Nanobody substitutions against a pteridine diphosphokinase

The target is 2-amino-4-hydroxy-6-hydroxymethyldihydropteridine diphosphokinase from Gammaproteobacteria.

Target sequence: MSPVSFKHLVHVGVGSNVEREHNIRCGVNALRERFKNVVMSTVYESAAVGFNGDPFYNLVVRFETELGIEALGVTLRQIEDVHHRDRTLSSFGPRTLDIDLLLYDDVVLQQGRLQLPRDEIEKNAFVLRPLAELSGDLVHPLRDKSLSIMWLQFDQTQQPLTTVEFEW

Starting nanobody, numbered sequentially along the chain: EVQLVESGGGVVQPGGSLRLSCAASGSSVSINLMAWYRQAPGKQRELVALIFTNGGTWSADSVKGRFTISRVNAKDTVYLQMNSLRPEDTALYYCYMMRNVLGNAKDYWGQGTLVTVSS

The two are predicted to dock like this:
Amino acid sequence: MSPVSFKHLVHVGVGSNVEREHNIRCGVNALRERFKNVVMSTVYESAAVGFNGDPFYNLVVRFETELGIEALGVTLRQIEDVHHRDRTLSSFGPRTLDIDLLLYDDVVLQQGRLQLPRDEIEKNAFVLRPLAELSGDLVHPLRDKSLSIMWLQFDQTQQPLTTVEFEW
Amino acid sequence: EVQLVESGGGVVQPGGSLRLSCAASGSSVSINLMAWYRQAPGKQRELVALIFTNGGTWSADSVKGRFTISRVNAKDTVYLQMNSLRPEDTALYYCYMMRNVLGNAKDYWGQGTLVTVSS
Repeated sequence: MSPVSFKHLVHVGVGSNVEREHNIRCGVNALRERFKNVVMSTVYESAAVGFNGDPFYNLVVRFETELGIEALGVTLRQIEDVHHRDRTLSSFGPRTLDIDLLLYDDVVLQQGRLQLPRDEIEKNAFVLRPLAELSGDLVHPLRDKSLSIMWLQFDQTQQPLTTVEFEW
Repeated sequence: EVQLVESGGGVVQPGGSLRLSCAASGSSVSINLMAWYRQAPGKQRELVALIFTNGGTWSADSVKGRFTISRVNAKDTVYLQMNSLRPEDTALYYCYMMRNVLGNAKDYWGQGTLVTVSS
């Protein structure tokens, strides 16, 4: 009898406001090369949150991994760093690709800057909408509500999103 | 393109019942999240009930036990059975679909059907 492998269901937020289409495509392709069963949400355009800046493209990506949370975090940071450094090899620039861990199974964890479930799920339409699209039946482990219910009850008028026709 | 057409609204006395219908065209109710919202005069639109693609249902606490969402896939129709109606249920009721095409999700709304509960 073969041992049952441990697979974890992971959701990450992916965003960019610098060469958005290119960086989103490169970042998601890196995820697809590294992980299994990778599924992308609709891409949304939204205003920058917490600073003045160019609008973002944002999406959520769902995938499976056998990696633990620490090793997964290292892998995600490596993908971010490669794209940032590749884009700025000859110049200084801001970060061009953000990949944020949102959910790792139903794990609840607060350890330094690592927070699961990520609080932006409850606060930001550009996280919650695409997350509910992919995994609307999942129950948020701290709110005891499905992600679809959370989205459908979210005050969408304060954080408008525009759907982006995006080809992979 | 997806269209949602509501019907079944009207005037009813407190304690009465109504069944709202939402006929969908352009996509199937079986593969999309379907919901009913309502908007009372001067109030924000609120989620009333939803049915997931797997057939599971949810309803808001304010209507739990009185309202039931259902669907008939062969007719591409979603229903809201409203029992024990109260004056505070008076509202314009909207059908909603979140079309579940991964990478191309879209929201669709019906025009609404008016329910008035008065003695």

All structures and effects on binding described here are computer predictions, not measurements.

Is the nanobody predicted to bind worse after Ala105Tyr than the baseline, the best design so far? Yes, worse. In CDR3, Ala105 rests against the target's Glu133 and hydrogen-bonds through its backbone to the target's Thr42. Tyrosine keeps both contacts and adds a bond to the Glu133 backbone, but the neighbouring Gly103 and Asn104 lose their backbone bonds to the target. The large ring probably pushes the loop out of place.

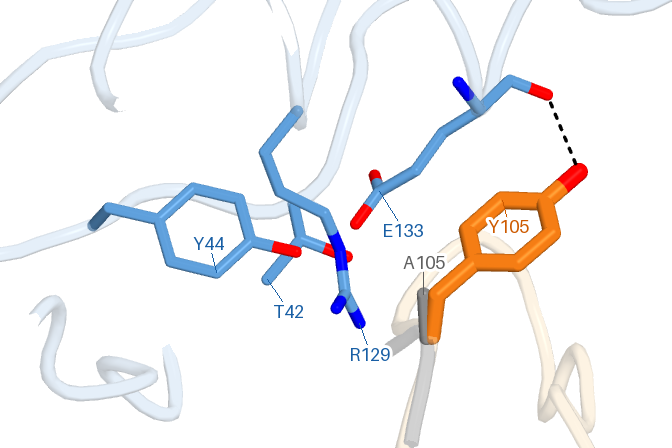
Ala105Tyr near Thr42, Tyr44, Arg129 and Glu133, with the old side chain gray, the new one orange and target residues blue. These views use one predicted model apiece and draw its polar contacts as dashes; some don't hold up in repeat predictions, and the text doesn't count them.

Does Lys106Glu retain, exceed or fall short of the baseline's predicted binding? It falls short. This CDR3 position only grazes the target's Arg129 with either residue. A negative charge near arginine might seem attractive, but no salt bridge forms, and the contacts do not explain the decline.

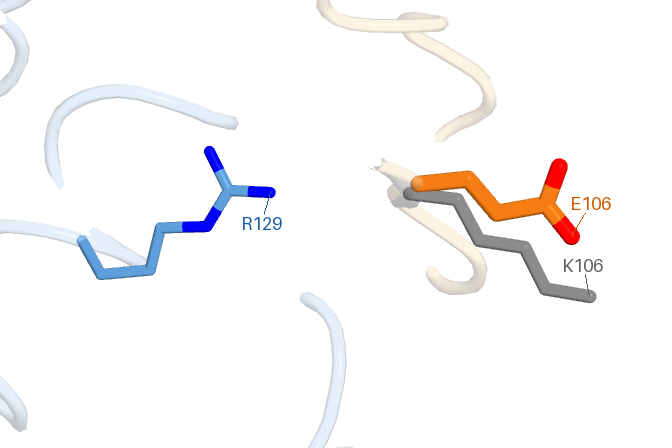
Lys106Glu near the target's Arg129.

Is a gain, a loss or no change predicted from Tyr96Arg? A large loss. Tyr96, at the base of CDR3, lies against Leu152 on a target helix. With arginine, the nanobody can no longer be placed reliably on the target. A flexible, charged side chain is probably a poor substitute for a ring covering leucine.

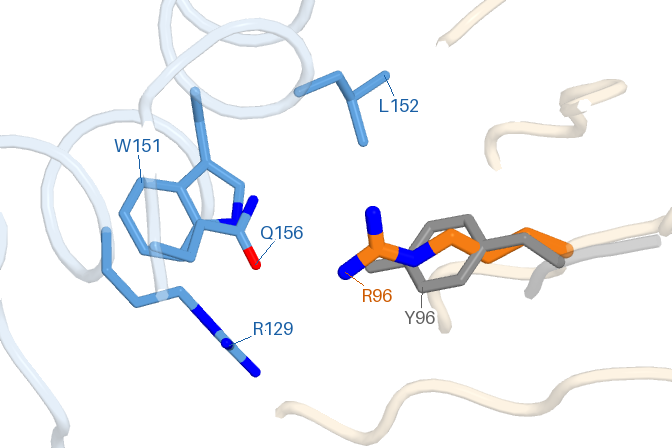
Tyr96Arg near the target's Arg129, Trp151 and Leu152.

Is Asn104Glu favourable or unfavourable for predicted binding? Unfavourable. The backbone bond from this CDR3 position to the target's Thr42 survives, and the nanobody's Asn100 even gains contact with Glu133. These contacts leave the result unexplained, though added negative charge may be unwelcome near the target's glutamates.

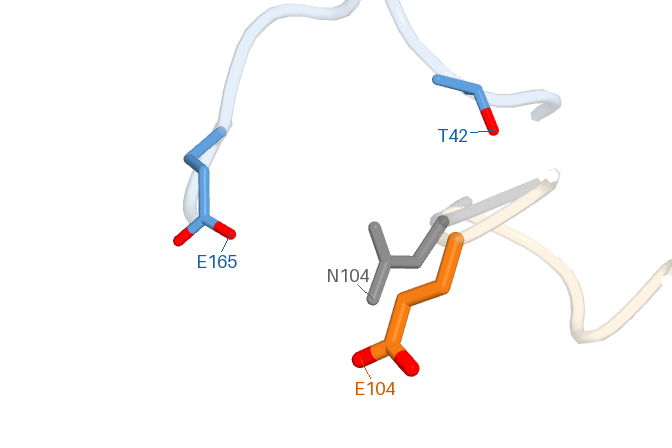
Asn104Glu near the target's Thr42 and Glu165.

Is the nanobody expected to bind worse after Leu102Pro? No, it is expected to bind better, and this becomes the baseline. In CDR3, Leu102 touches the target's Leu134, whereas proline sits against both Leu134 and Val39. Next to it, Gly103 gains a backbone-to-backbone hydrogen bond with the target's Met40. Proline restricts backbone rotation, so it may hold the loop in a shape that suits this nonpolar patch.

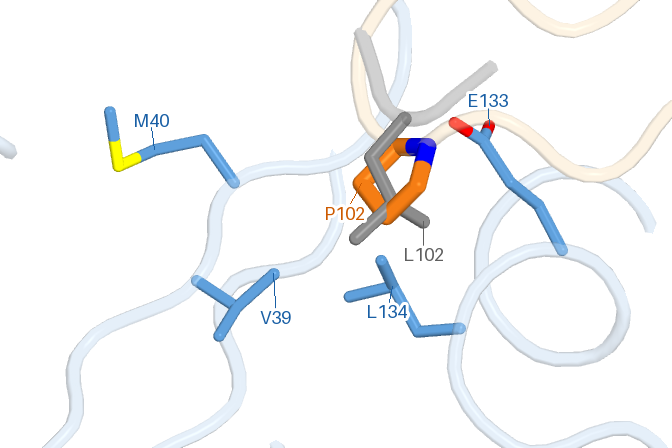
Leu102Pro near the target's Val39, Met40 and Leu134.

Does Asn100Gln match, beat or trail the baseline in predicted binding? It trails. Asn100 in CDR3 lies against the target's Glu133, and the longer glutamine trades that contact for a hydrogen bond to the Ala132 backbone. In this setting the new bond apparently does not repay the lost packing.

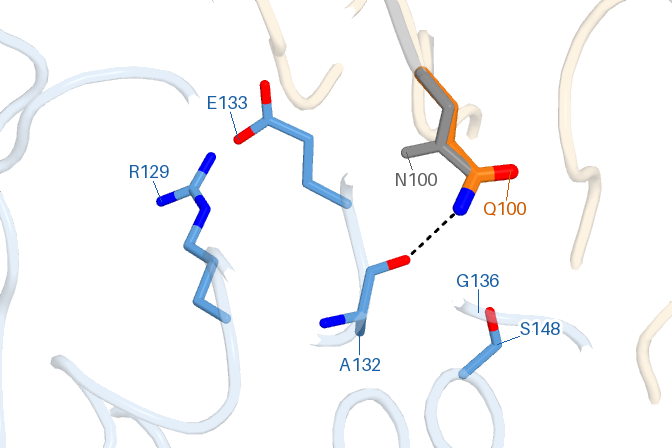
Asn100Gln near the target's Ala132, Glu133 and Ser148.

Do Leu50Arg and Tyr96Trp together bring a predicted gain, loss or no change? A large loss, with no dependable bound arrangement. In the baseline, Leu50 in CDR2 brushes the target's Ile149 and Leu152, while Tyr96 covers Leu152. Either a charge or a larger ring could upset this hydrophobic patch, and the trial cannot tell them apart.

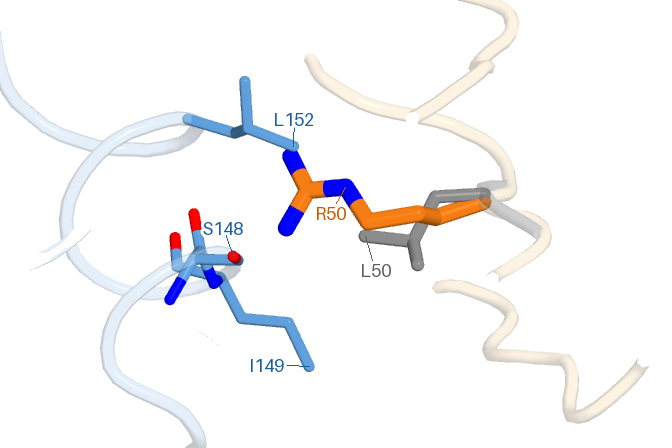
Leu50Arg near the target's Ser148, Ile149 and Leu152, with the variant laid onto the earlier design's pose.

Is Phe52Tyr predicted to help or hurt binding? Neither; it looks neutral, and phenylalanine stays. Phe52 in CDR2 contacts the target's Ile149, while tyrosine instead meets Ser146 and hydrogen-bonds to it. The polar contact seems to be an even exchange for the nonpolar one.

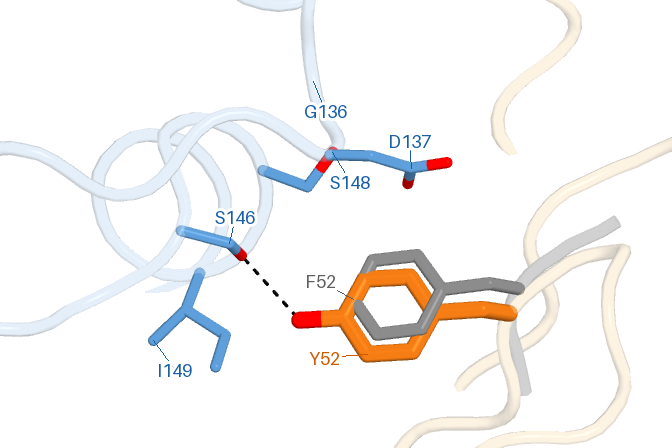
Phe52Tyr near the target's Ser146 and Ile149.

Does Pro102Arg make this a worse binder in the prediction? Yes, it does. Proline's packing against the target's Val39 and Leu134 disappears, and arginine finds no lasting partner. Gly103 also loses its bonds to the target's Met40 and Glu133, which supports the idea that proline positions its neighbour.

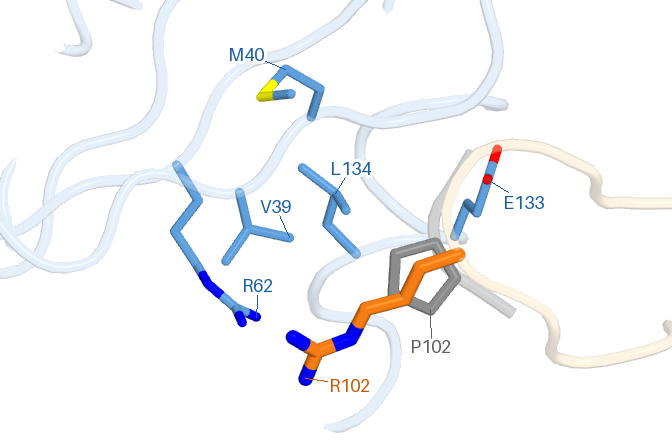
Pro102Arg near the target's Val39, Met40, Glu133 and Leu134.

Does Gly103Val retain, exceed or fall short of the baseline's modelled binding? It falls far short. This CDR3 glycine bonds through its backbone to the target's Met40 and Glu133. Valine gives up both bonds, leaning on Met40 and bonding to Thr42 instead, and Pro102 leaves its nonpolar patch. New CDR2 contacts do not compensate. The loop probably needs glycine's small size or backbone freedom here.

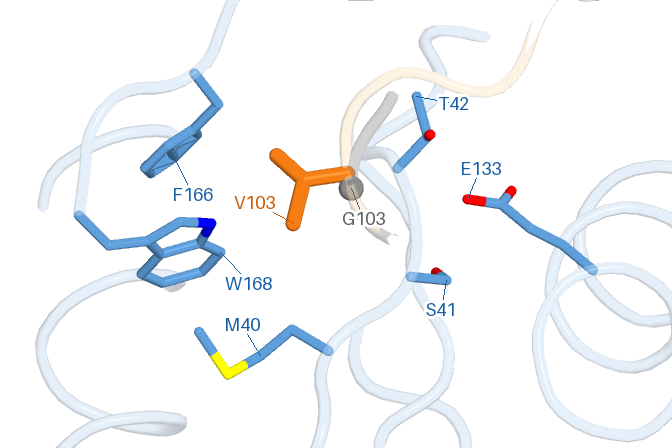
Gly103Val near the target's Met40, Thr42 and Glu133.

Should we expect a gain, a loss or no change from Leu33Val? No real change is predicted, and leucine stays. Leu33 in CDR1 rests on the target's Leu152, which the shorter valine hardly reaches. New contacts from the nanobody's Met98 to Ser148 and from its Arg99 backbone to Arg129 may make up the difference.

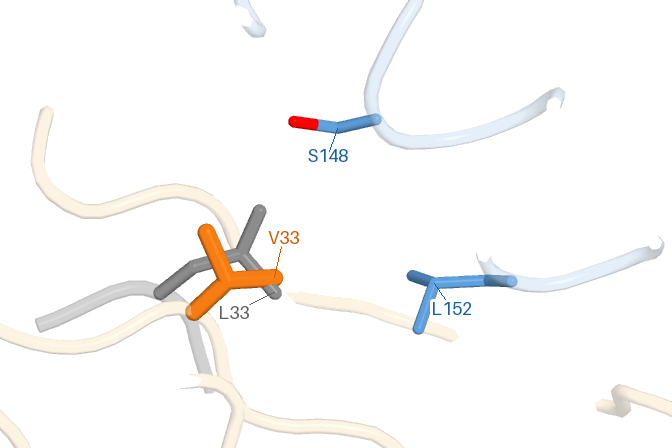
Leu33Val near the target's Ser148 and Leu152.

Is Asn100Trp favourable or unfavourable for computed binding? Strongly unfavourable. Tryptophan lies against the target's Glu133 as asparagine does, but Pro102 loses contact with the target's Leu134, and framework residue Tyr37 loses its packing on Leu152. The bulky ring seems to shift the nanobody at some cost to its hydrophobic contacts.

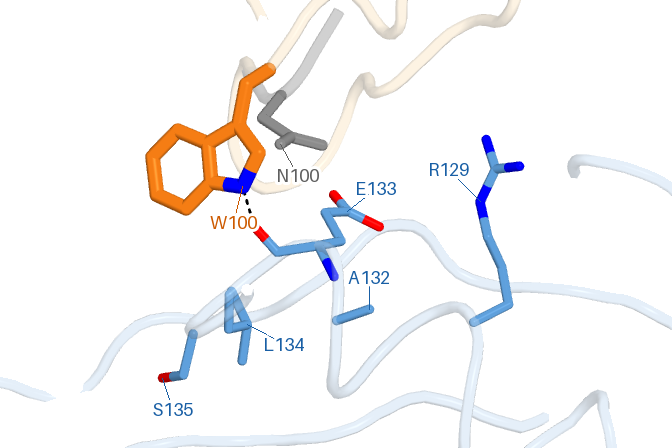
Asn100Trp near the target's Ala132, Glu133 and Leu134.

Is predicted binding worse after Phe52Leu and Ala105Gly together? No, it is better, and both enter the baseline. Position 52 moves from the target's Ile149 to Ser146, while Gly105 keeps the backbone bond to Thr42 and gives up packing on Glu133. The nanobody's Thr53 gains a backbone bond to Asp137, its Leu33 meets Ser148 and its Leu50 meets Ile149, although Tyr37 lets go of Leu152. Smaller side chains may let the loops settle differently, but neither substitution can be credited alone.

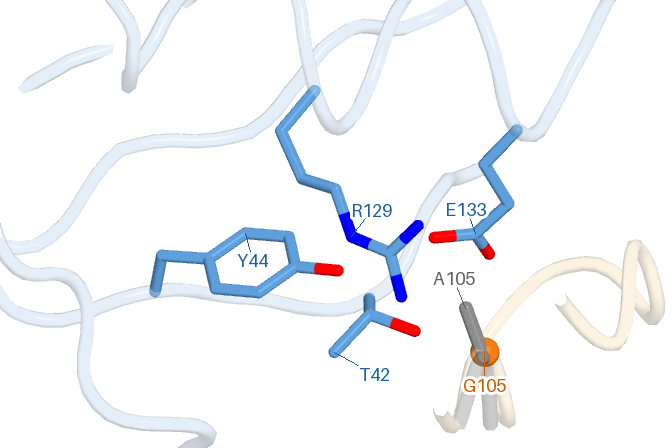
Ala105Gly near the target's Thr42, Tyr44 and Glu133.

Does the pair Met98Arg and Asn104Gln match, beat or trail the baseline's predicted binding? It trails by a wide margin. Met98 in CDR3 nestles among the target's Arg129, Ala132 and Trp151. Arginine keeps only Ala132 of these, adding hydrogen bonds to its backbone and to Ser148. Gln104 preserves the Thr42 bond, but CDR2 loses contacts with Ser146 and Asp137. A positive charge near Arg129 is a plausible cause, though the two substitutions are not separated.

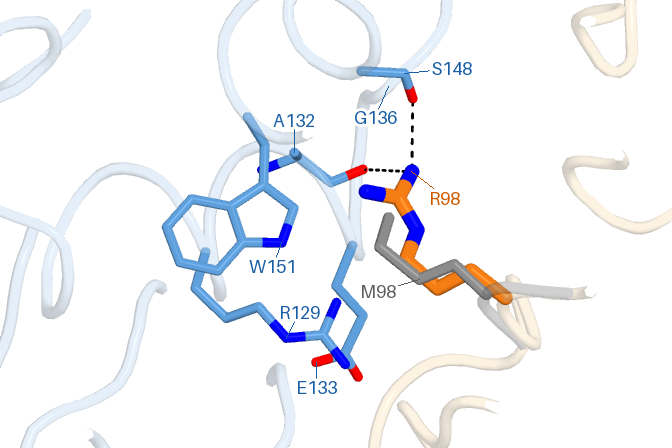
Met98Arg near the target's Arg129, Ala132, Ser148 and Trp151.

Is a gain, a loss or no change predicted from Leu52Tyr? A loss. The ring contacts the target's Ile149 rather than Ser146, and the nanobody's Thr53 and Asn54 lose their hydrogen bonds to Asp137. New CDR3 bonds to Arg129 and Trp151 do not compensate. Since tyrosine and phenylalanine fare alike in the earlier setting, the smaller leucine may be what lets CDR2 reach Asp137.

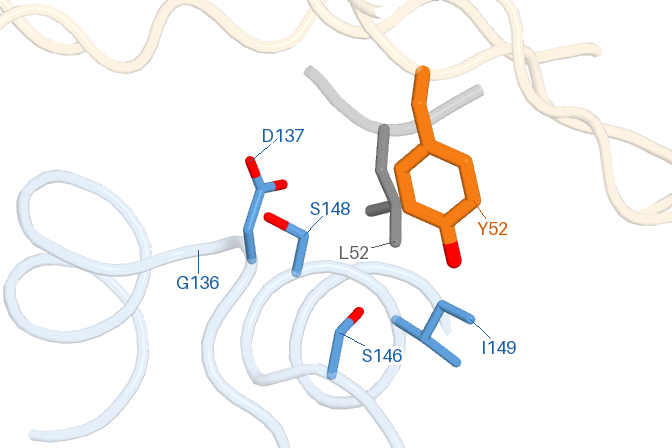
Leu52Tyr near the target's Asp137, Ser146 and Ile149.

Is Val101Arg expected to help or hurt binding? It is expected to hurt greatly. Both residues make only glancing contact with the target's Glu133, so arginine gains no salt bridge, and the only addition is a Gly105 backbone bond to Glu133. The contacts offer no explanation, but valine may help shape CDR3.

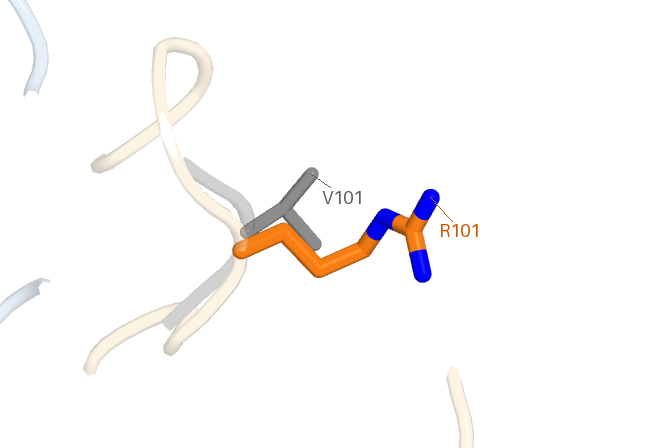
Val101Arg, with no target residue close enough to be drawn.

Is the nanobody predicted to bind worse after Asp107Tyr? Yes, much worse. Asp107 in CDR3 forms a salt bridge with the target's Arg129, whereas the uncharged tyrosine holds no consistent contact. The nanobody's Leu33, Leu52 and Met98 also lose packing, suggesting that the charge pair steadies the wider interface.

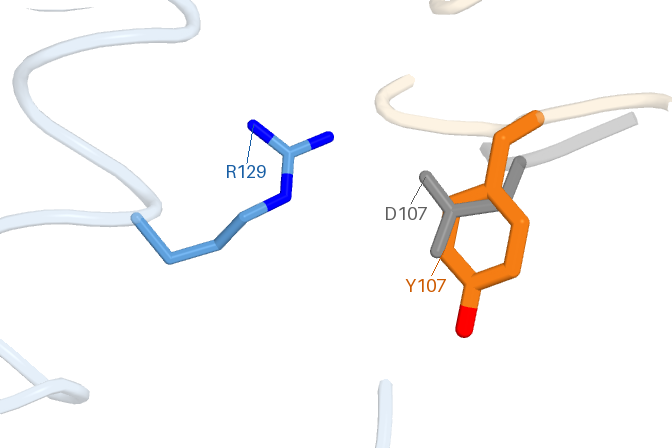
Asp107Tyr near the target's Arg129.

Does Asn100Gln, made on the present baseline, retain, exceed or fall short of its predicted binding? It exceeds it and is kept. Asn100 now only skims the target's Ala132 and Glu133. Glutamine bonds to the Ala132 backbone and to Ser148 while lying against Glu133, which Met98 now contacts too. The same substitution loses ground before Leu52 and Gly105 are present, so its extra reach appears useful only in the right surroundings.

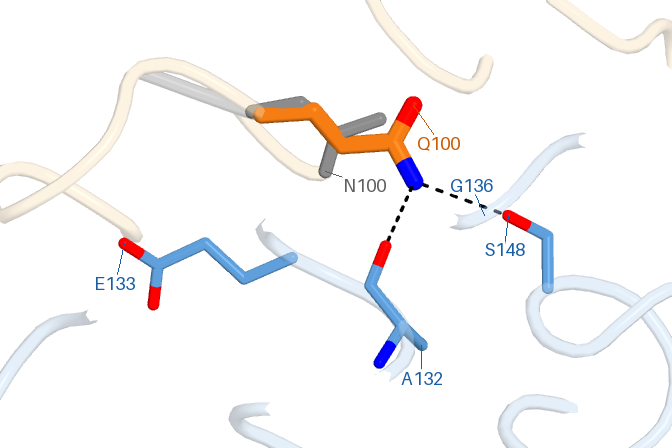
Asn100Gln near the target's Ala132, Glu133 and Ser148.

The best design overall carries Phe52Leu, Asn100Gln, Leu102Pro and Ala105Gly. It is predicted to bind far better than the starting nanobody, with a confidently modelled interface.

Final sequence: EVQLVESGGGVVQPGGSLRLSCAASGSSVSINLMAWYRQAPGKQRELVALILTNGGTWSADSVKGRFTISRVNAKDTVYLQMNSLRPEDTALYYCYMMRQVPGNGKDYWGQGTLVTVSS

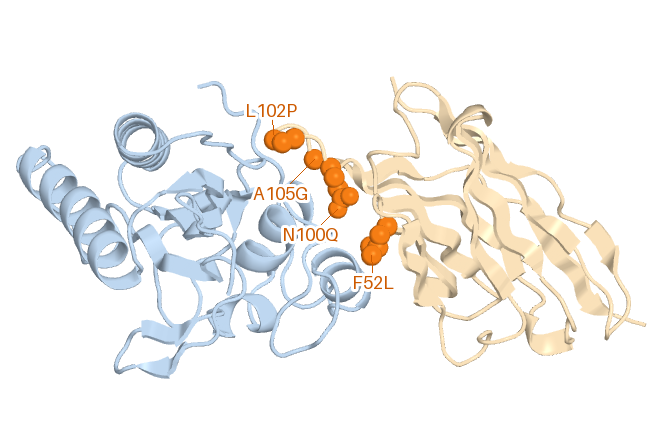
The whole final complex, with the target pale blue, the nanobody pale orange and side chains that differ from the start as orange spheres.

Against this target, the predictions favour a nonpolar cover for the helix bearing Ile149 and Leu152, supplied by the nanobody's Leu33, Leu47, Leu50, Trp58 and Tyr96. They favour an acidic residue at 107 to pair with the target's Arg129, and methionine at 98 beside its Ala132 and Trp151. In CDR3 they prefer valine at 101, proline at 102 against Val39 and Leu134, glycine at 103, asparagine at 104 and a small residue at 105, so that the backbone can bond to the target's Met40, Thr42 and Glu133. With Leu52 and Gly105 in place, Thr53 and Asn54 reach the target's Asp137, and glutamine becomes the preferred residue at 100.

The predictions disfavour bulky side chains at 100, 103 and 105, glutamate at 104 or 106, and arginine at 96, 101 or 102. A new hydrogen bond is no assurance of better predicted binding, especially when neighbouring residues lose theirs.